# A minibinder against ribosomal protein uS5

The target is small ribosomal subunit protein uS5 from Candidatus Tremblaya phenacola, and the binder is a helical protein of 72 residues.

Target sequence: MDFSFNHSYIITINPYTKMHKSLELVFERLITINRVTKVVKGGRILSFTALVVVGDGCGSLGVGKGKSREASLAVQKAVNNAKRNIIKVSVLGNTITHKVVGKCGAAVVILVPSKKGRGVIASNHVRSVFSVVGINHVVAKCHGSNNPFNVIPAVLDGLMKLNNLNYIYRKRGVSPFKSQ

Starting binder sequence: DDDDEEEEAEEEAAKQIVQIIAEALDEDGSGASKKELIQQLEALIAYFKRSPSYPGYLPAAIEMLEKVKASQ

Computed backbone of the complex, before any changes:
């Protein structure tokens, strides 16, 4: 066998992702479940709210919430919700392009690019978001609230700002062709 | 080593999630009973068994169920 480890061998190693180009949200992570108690006359009603992130490891990210009297159903609803709310994050080289700040409620999350070999420096909840989206080199610092129901949307807000800035550059852009 | 760091973080997160569920069901007041905690954990285990996306969560949920059943 004389595979000099050229391009055809690499393609053969990863054939599955080429067959499923748009539908595979392979990664699902349950971020947290909160107990929700509603006080009514005569007692309390217990239900659960689940927070889930989904992604394809290639820049697609969905965040969803679900509520149910049963914890497993809350998770299922959150997954379905996340799959309906997919965004595409502008990711280059498995990192983010520049520093951004995301906010939601009292939560403020600062996202800073990191050099290769540094990995993901973030809390476990936030690390899960980067894992499913495919960002491997980032530092995320959280300020204010540490409630995942605010922190995770704040991360999403920050990631969406990457899209806006890249989009603006692409659209207005630099028309490099006025040359001469 | 650094290649095991992501696996350890995922396992720890799964344990935290299961712990949160157990604590939510074990809260004082007119909340759920231990019987309901067992029922919820069993339903969660059944869900995780059907989904290949949660490999670290299934062992954590089973371990918690065993602990709850053993505590009298």

Every structure here is computed, and each gain, loss or neutral effect is likewise an estimate rather than a measurement.

## The site

The target presents a strand running from F27 to R35, where nonpolar L30 and I33 lie among charged E28, R29 and R35. Beside it are strand residues L46 and F48, a loop and helix spanning R69 to V79, and a helical patch from N124 to S131.

In the starting model, binder helix 1 follows the strand, laying I17 against target L30 and T32, and A24 and L25 against target F48. Helix 2 meets the target's R69 to Q76 segment through Q40, L44 and Y47. Binder Y54 and Y57 form hydrogen bonds to target E28 and the L30 backbone, respectively.

Each trial alters the binder and is compared with the working design, the best version up to that point.

## Trial 1: Y47F

Engagement of the target by the Y47F variant is predicted to intensify. On helix 2, tyrosine rests against target V75 and Q76; phenylalanine keeps these neighbours and also reaches S72. The tyrosine hydroxyl has no evident partner, so removing it may spare the cost of shielding a polar group from water. The change is kept.

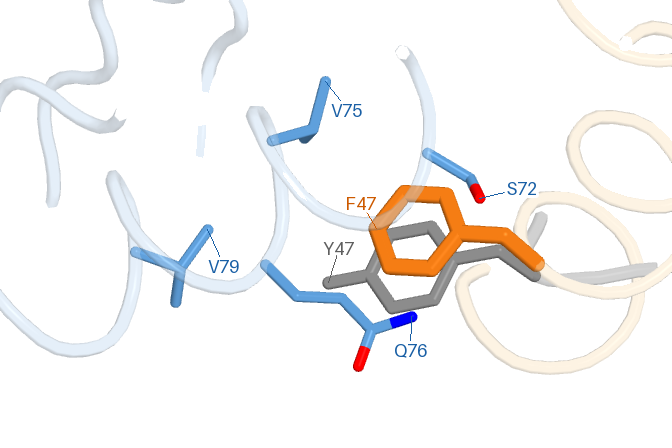
Y47F beside target S72, V75, Q76 and V79, with the old side chain gray, the new one orange and target residues blue. Each close-up shows one of several predicted models, with close polar atoms joined by dashes; the description keeps to bonds found in a majority of the models.

## Trial 2: L25F+A32D

L25F+A32D produces tighter predicted binding than the working design. In helix 1, F25 meets target L46 and F48 as leucine did, and binder A24 now touches L46 too. Position 32 in helix 2 has no lasting target contact before or after. A broader ring plausibly suits this nonpolar patch, but the two effects cannot be separated. Both changes are carried forward.

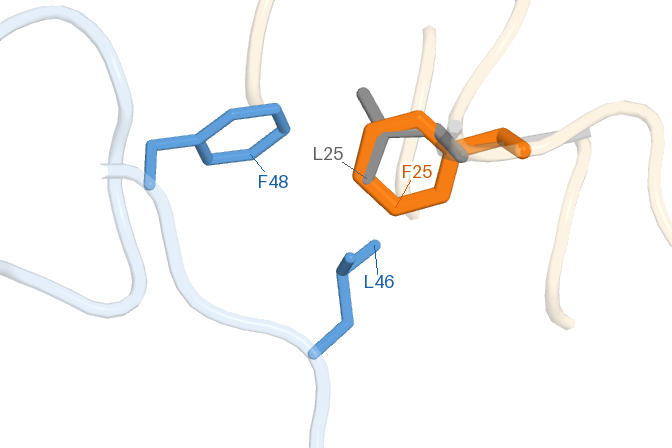
L25F with target L46 and F48.

## Trial 3: A13I

For the A13I variant, computed affinity rises. Alanine at this helix 1 position makes no steady contact, whereas isoleucine reaches target I31, N124 and H125, apparently filling space between strand and helix. Binder E5 gains a salt bridge to target R127, E6 a hydrogen bond to S131 and A9 a contact with N124, though F47 leaves S72. A13I joins the working design.

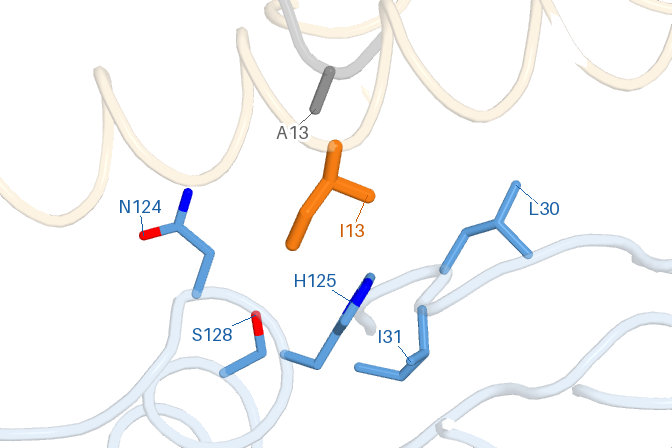
A13I among target L30, I31, N124, H125 and S128.

## Trial 4: I13V

In the I13V variant, modelled recognition of the target is poorer. Valine, one carbon smaller, only grazes target L30, I31 and N124. Binder E5 and A9 lose their new contacts, and binder F48 parts from target L30. Since alanine and valine both trail isoleucine, reach seems to matter here. I13 stays.

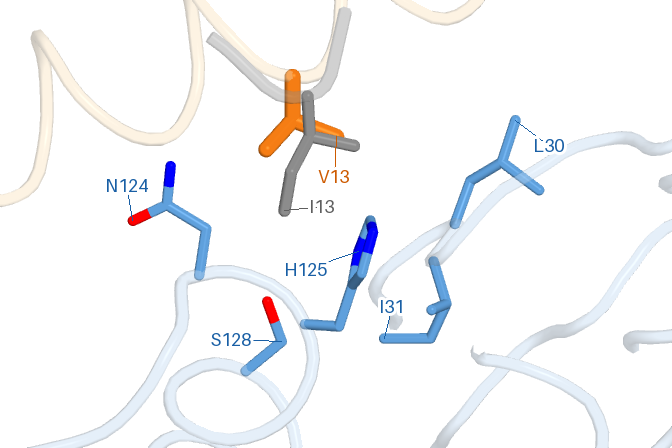
I13V among target L30, I31, N124, H125 and S128.

## Trial 5: A9Y+I17M

A9Y+I17M seems to hurt predicted binding badly. Both changes lie in helix 1. Y9 keeps alanine's contact with target N124 and adds a hydrogen bond to S128, while M17 adds I31 to isoleucine's partners L30, T32 and I33. However, binder E6 loses target S131, I13 loses I31, and binder F48 loses L30. The new side chains may gain their contacts by displacing neighbours. Neither is kept.

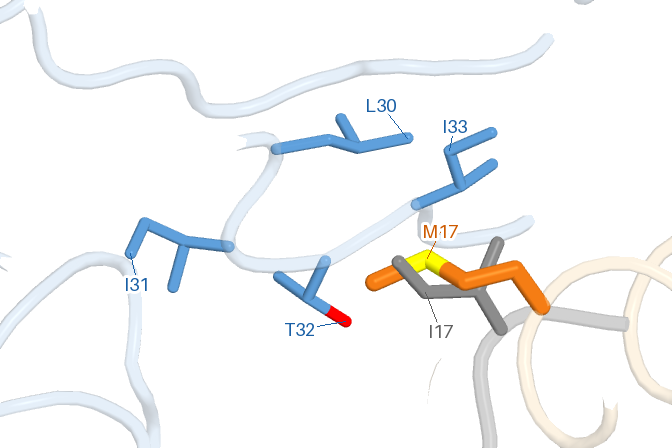
I17M against target L30, I31, T32 and I33.

## Trial 6: P55L

The P55L variant is expected to engage the target more strongly. Neither residue at this helix 3 position holds a target contact. Nearby, binder S53 gains a hydrogen bond to the target's E28 backbone, while E6 loses S131, I13 loses I31 and Y54 loses L30. Removing proline's backbone constraint may let the adjoining loop settle, but the contacts give no clear explanation. L55 is adopted.

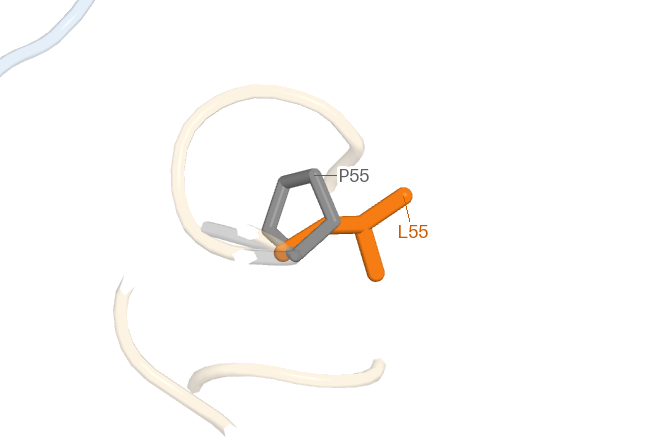
P55L, with no target residue close enough to be drawn.

## Trial 7: E10Q+D28L

Compared with the working design, E10Q+D28L gives tighter modelled binding. In helix 1, position 10 merely brushes target R29 with either side chain, and position 28 stays without a steady contact. Binder E6 gains a salt bridge to R29. Removing the charge at 10 may favor that pairing, and leucine generally suits a helix better than aspartate, but neither effect is isolated. Both changes are kept.

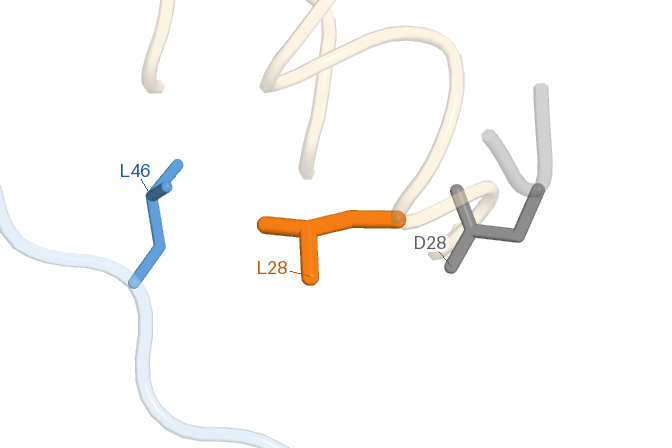
D28L near target L46, with the old binder laid onto the new pose.

## Trial 8: I17H+F25G

Predicted affinity falls sharply for I17H+F25G, and the variant has no reliable placement on the target. Histidine brings polarity to where I17 covers target L30, T32 and I33, while glycine removes the ring that meets target L46 and F48 and can weaken the helix. Either could undermine the nonpolar face of helix 1. The pair is discarded.

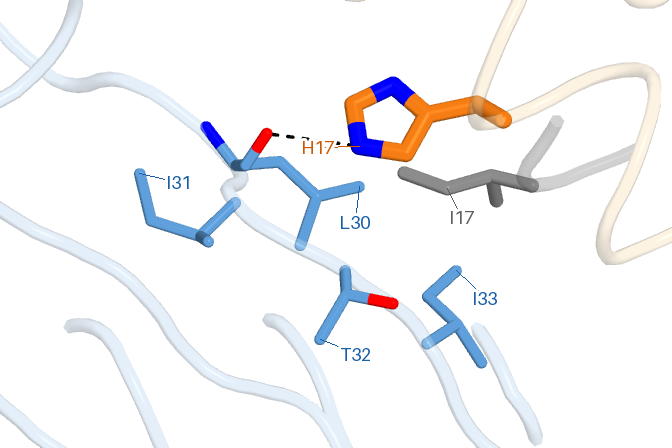
I17H with target L30, I31, T32 and I33.

## Trial 9: F48I+R50Y

With F48I+R50Y, computed recognition is far poorer, and the bound arrangement becomes uncertain. In the working design's helix 2, binder F48 leans on target L30, while R50 hardly reaches Q76. Exchanging a flat ring for a shorter, branched side chain could disturb the interface or the binder's own core, although R50Y may also contribute. Neither change is retained.

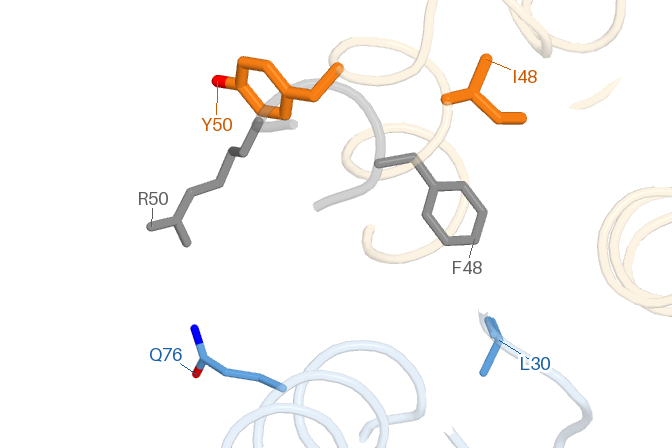
F48I+R50Y near target L30 and Q76, with the variant laid onto the earlier design's pose.

## Trial 10: A24Q+Q40M

A24Q+Q40M appears very damaging to modelled binding, leaving no dependable docked structure. Binder A24 sits close against target R35, L46 and F48, where glutamine may not fit. Q40 lies along target E70 and hydrogen-bonds to the backbone of R69 and A71, a role that methionine's side chain is poorly equipped to fill. The working design stands.

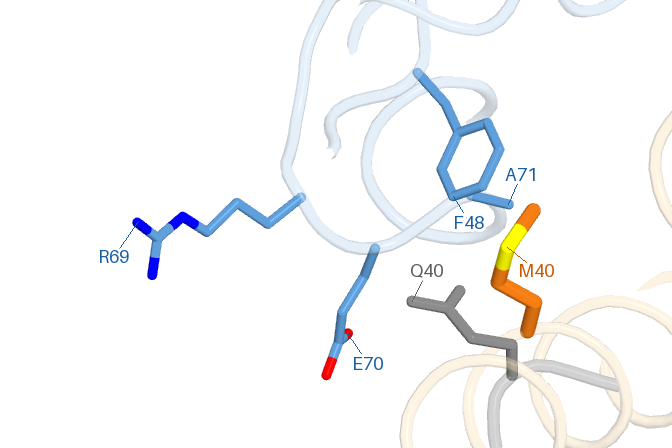
Q40M near target F48, R69, E70 and A71, with the variant laid onto the earlier design's pose.

## Trial 11: Q40D+Y54S

Engagement by the Q40D+Y54S variant is predicted to wane steeply. The shorter D40 gives up the hydrogen bond to target R69, bonding instead to A71 and S72, and brings a negative charge beside E70. In the binder loop, S54 bonds to the target's E28 backbone but lacks tyrosine's packing against that residue, which S53 also loses. New hydrogen bonds apparently do not make up for these shifts. The pair is dropped.

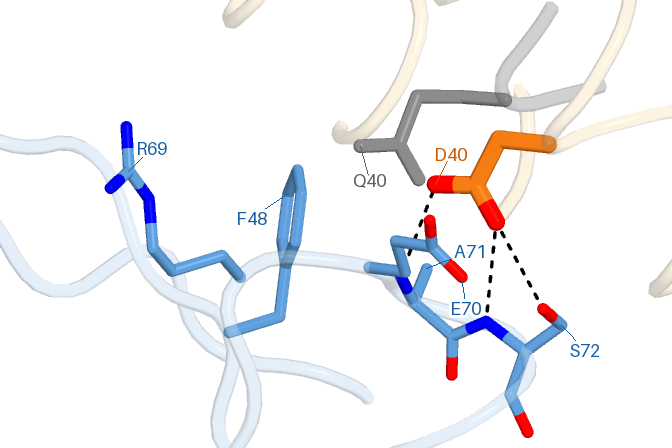
Q40D with target F48, R69, E70, A71 and S72.

## Trial 12: A9I+Y57I

A9I+Y57I produces much looser computed binding. I9 touches target R127 as well as N124, and binder E12 gains a hydrogen bond to N124, but E5 loses its salt bridge and I13 loses H125. In helix 3, I57 still meets target L30 but lacks the hydroxyl for tyrosine's bond to that backbone. Crowding at 9, the missing bond, or both may be responsible. A9 and Y57 stay.

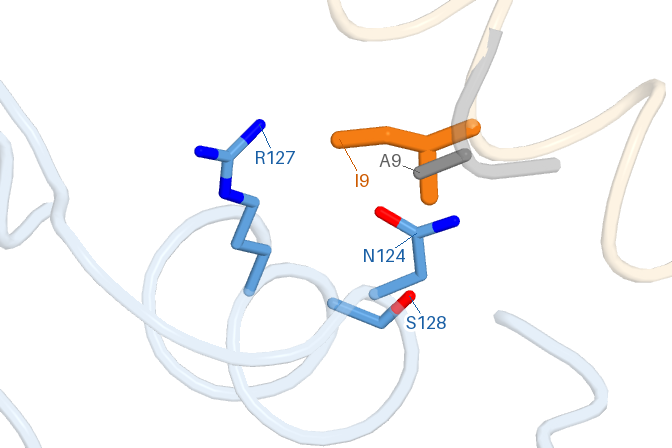
A9I beside target N124, R127 and S128.

## Trial 13: F47Y+Y54R

For F47Y+Y54R, expected affinity drops a long way. Y47 keeps the contacts with target V75 and Q76. R54 forms a salt bridge with target E28 in place of tyrosine's packing and hydrogen bond, and binder S53 loses its hold on V26 and E28. Charge pairing may be a poor substitute for a ring that steadies the loop, though F47Y also reverses an earlier gain. Both are set aside.

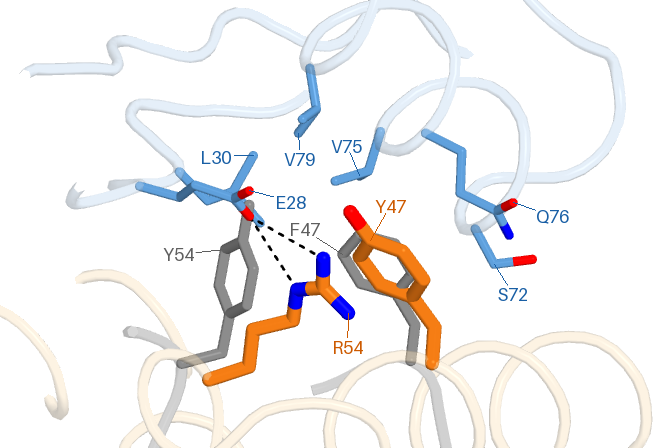
F47Y+Y54R with target E28, L30, S72, V75, Q76 and V79.

## Trial 14: L44Y

Modelled recognition is much poorer in the L44Y variant. Leucine in helix 2 sits against target S72, whereas tyrosine only skims L30, I33 and S72. Binder I21 gains a contact with target A71, yet this single change is costly, suggesting that the long, polar-tipped ring fits the space badly. L44 is retained.

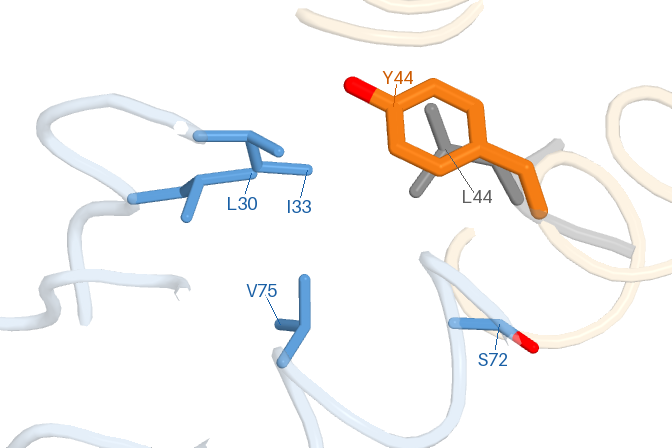
L44Y among target L30, I33, S72 and V75.

## Trial 15: E5V+Q40Y

E5V+Q40Y seems to hurt predicted binding. V5 trades the salt bridge to target R127 for simple contact. Y40 preserves the bonds to the R69 and A71 backbone and touches more surface, including target F48. Binder Q16, F47 and Y54 gain contacts, but F25 loses target F48, L44 loses S72 and S53 loses V26. The lost charge pair or this rearrangement may outweigh the additions. Neither change is adopted.

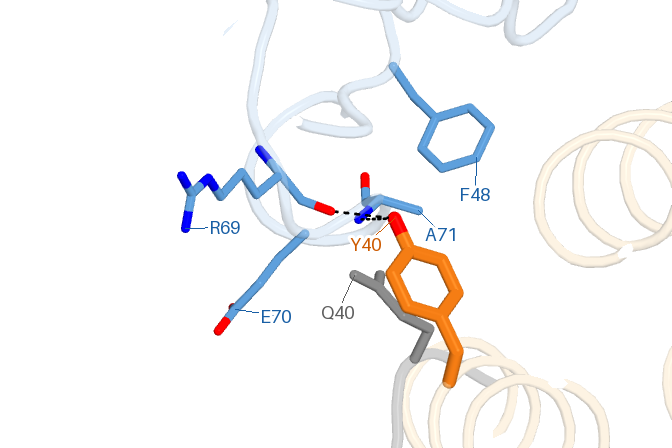
Q40Y with target F48, R69, E70 and A71.

## Trial 16: F25I+F47Y

Computed engagement by the F25I+F47Y variant persists roughly unchanged. I25 makes only glancing contact with target L46 and F48, Y47 still meets V75 and Q76, and binder A43 picks up E70. The contacts do not explain why this costs so little, but the result tempers the case for phenylalanine at either position. It also points to Y54R as the likelier liability in trial 13. The working design is unchanged.

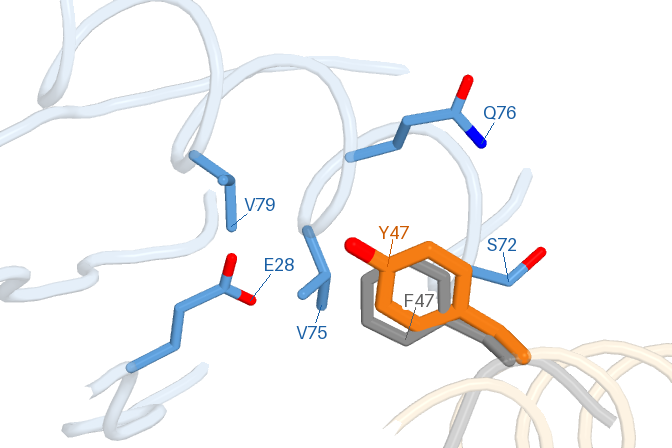
F47Y near target E28, S72, V75, Q76 and V79.

## Trial 17: A24S+L44V

A24S+L44V gives looser predicted binding. S24 keeps alanine's neighbours, target R35, L46 and F48, while V44 touches A71 as well as S72. With so little altered, the contacts do not identify a cause. A hydroxyl may sit poorly on this largely nonpolar patch, and both replacements favor helices less than the originals. The pair is not kept.

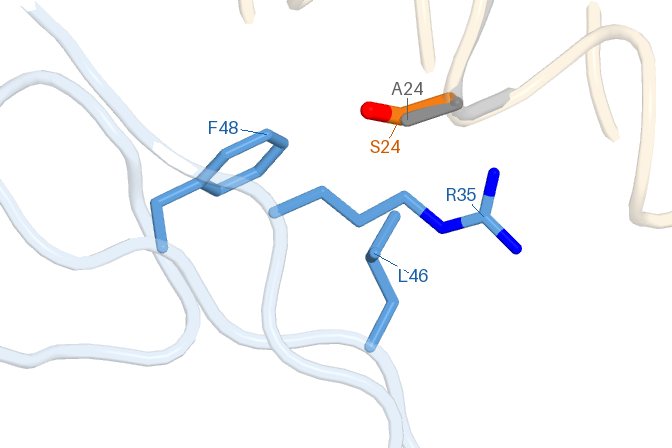
A24S against target R35, L46 and F48.

## The resulting design

The best design is the one from trial 7, carrying E10Q+A13I+L25F+D28L+A32D+Y47F+P55L. It is predicted to bind far better than the start, with a confidently modelled interface.

Final binder sequence: DDDDEEEEAQEEIAKQIVQIIAEAFDELGSGDSKKELIQQLEALIAFFKRSPSYLGYLPAAIEMLEKVKASQ

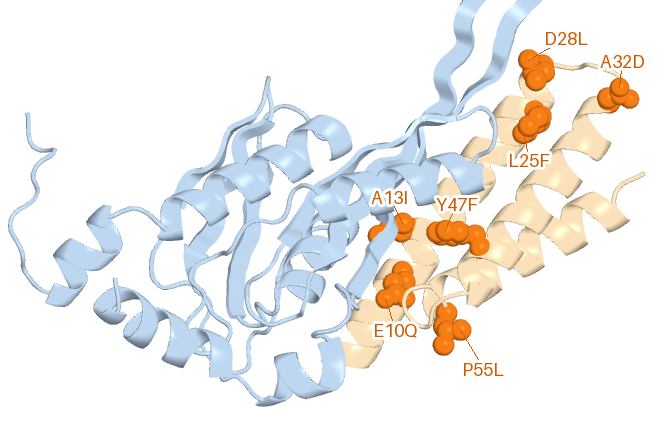
The whole final complex, with the target pale blue, the binder pale orange and side chains that differ from the start as orange spheres.

## What the target wants from a binder

The predictions favor a closely fitted nonpolar face on helix 1. Binder position 13 does better with isoleucine than with smaller side chains, reaching target N124 and H125. I17 covers target L30, T32 and I33, and small A24 lies with F25 against target L46 and F48. On helix 2, L44 meets target S72, binder F48 meets L30, and F47 meets V75 and Q76. Positions 25 and 47 allow some latitude, since isoleucine and tyrosine together are tolerated.

Around this face, the favored design keeps precise polar contacts: Q40 to the target's R69 and A71 backbone, S53 to the V26 and E28 backbone, Y54 to E28, and Y57 to the L30 backbone. Acidic E5, E6 and E27 pair with target R127, R29 and R35, respectively. Leucine is preferred to proline at 55, even without direct contact.

The models argue against tyrosine at 44 and valine at 13. With less certainty, because the changes come in pairs, they also discourage bulk at 9, polar residues at 24, and replacing I17, Q40, F48, Y54 or Y57. An added contact is no guarantee of better predicted binding, especially when neighbouring residues lose theirs.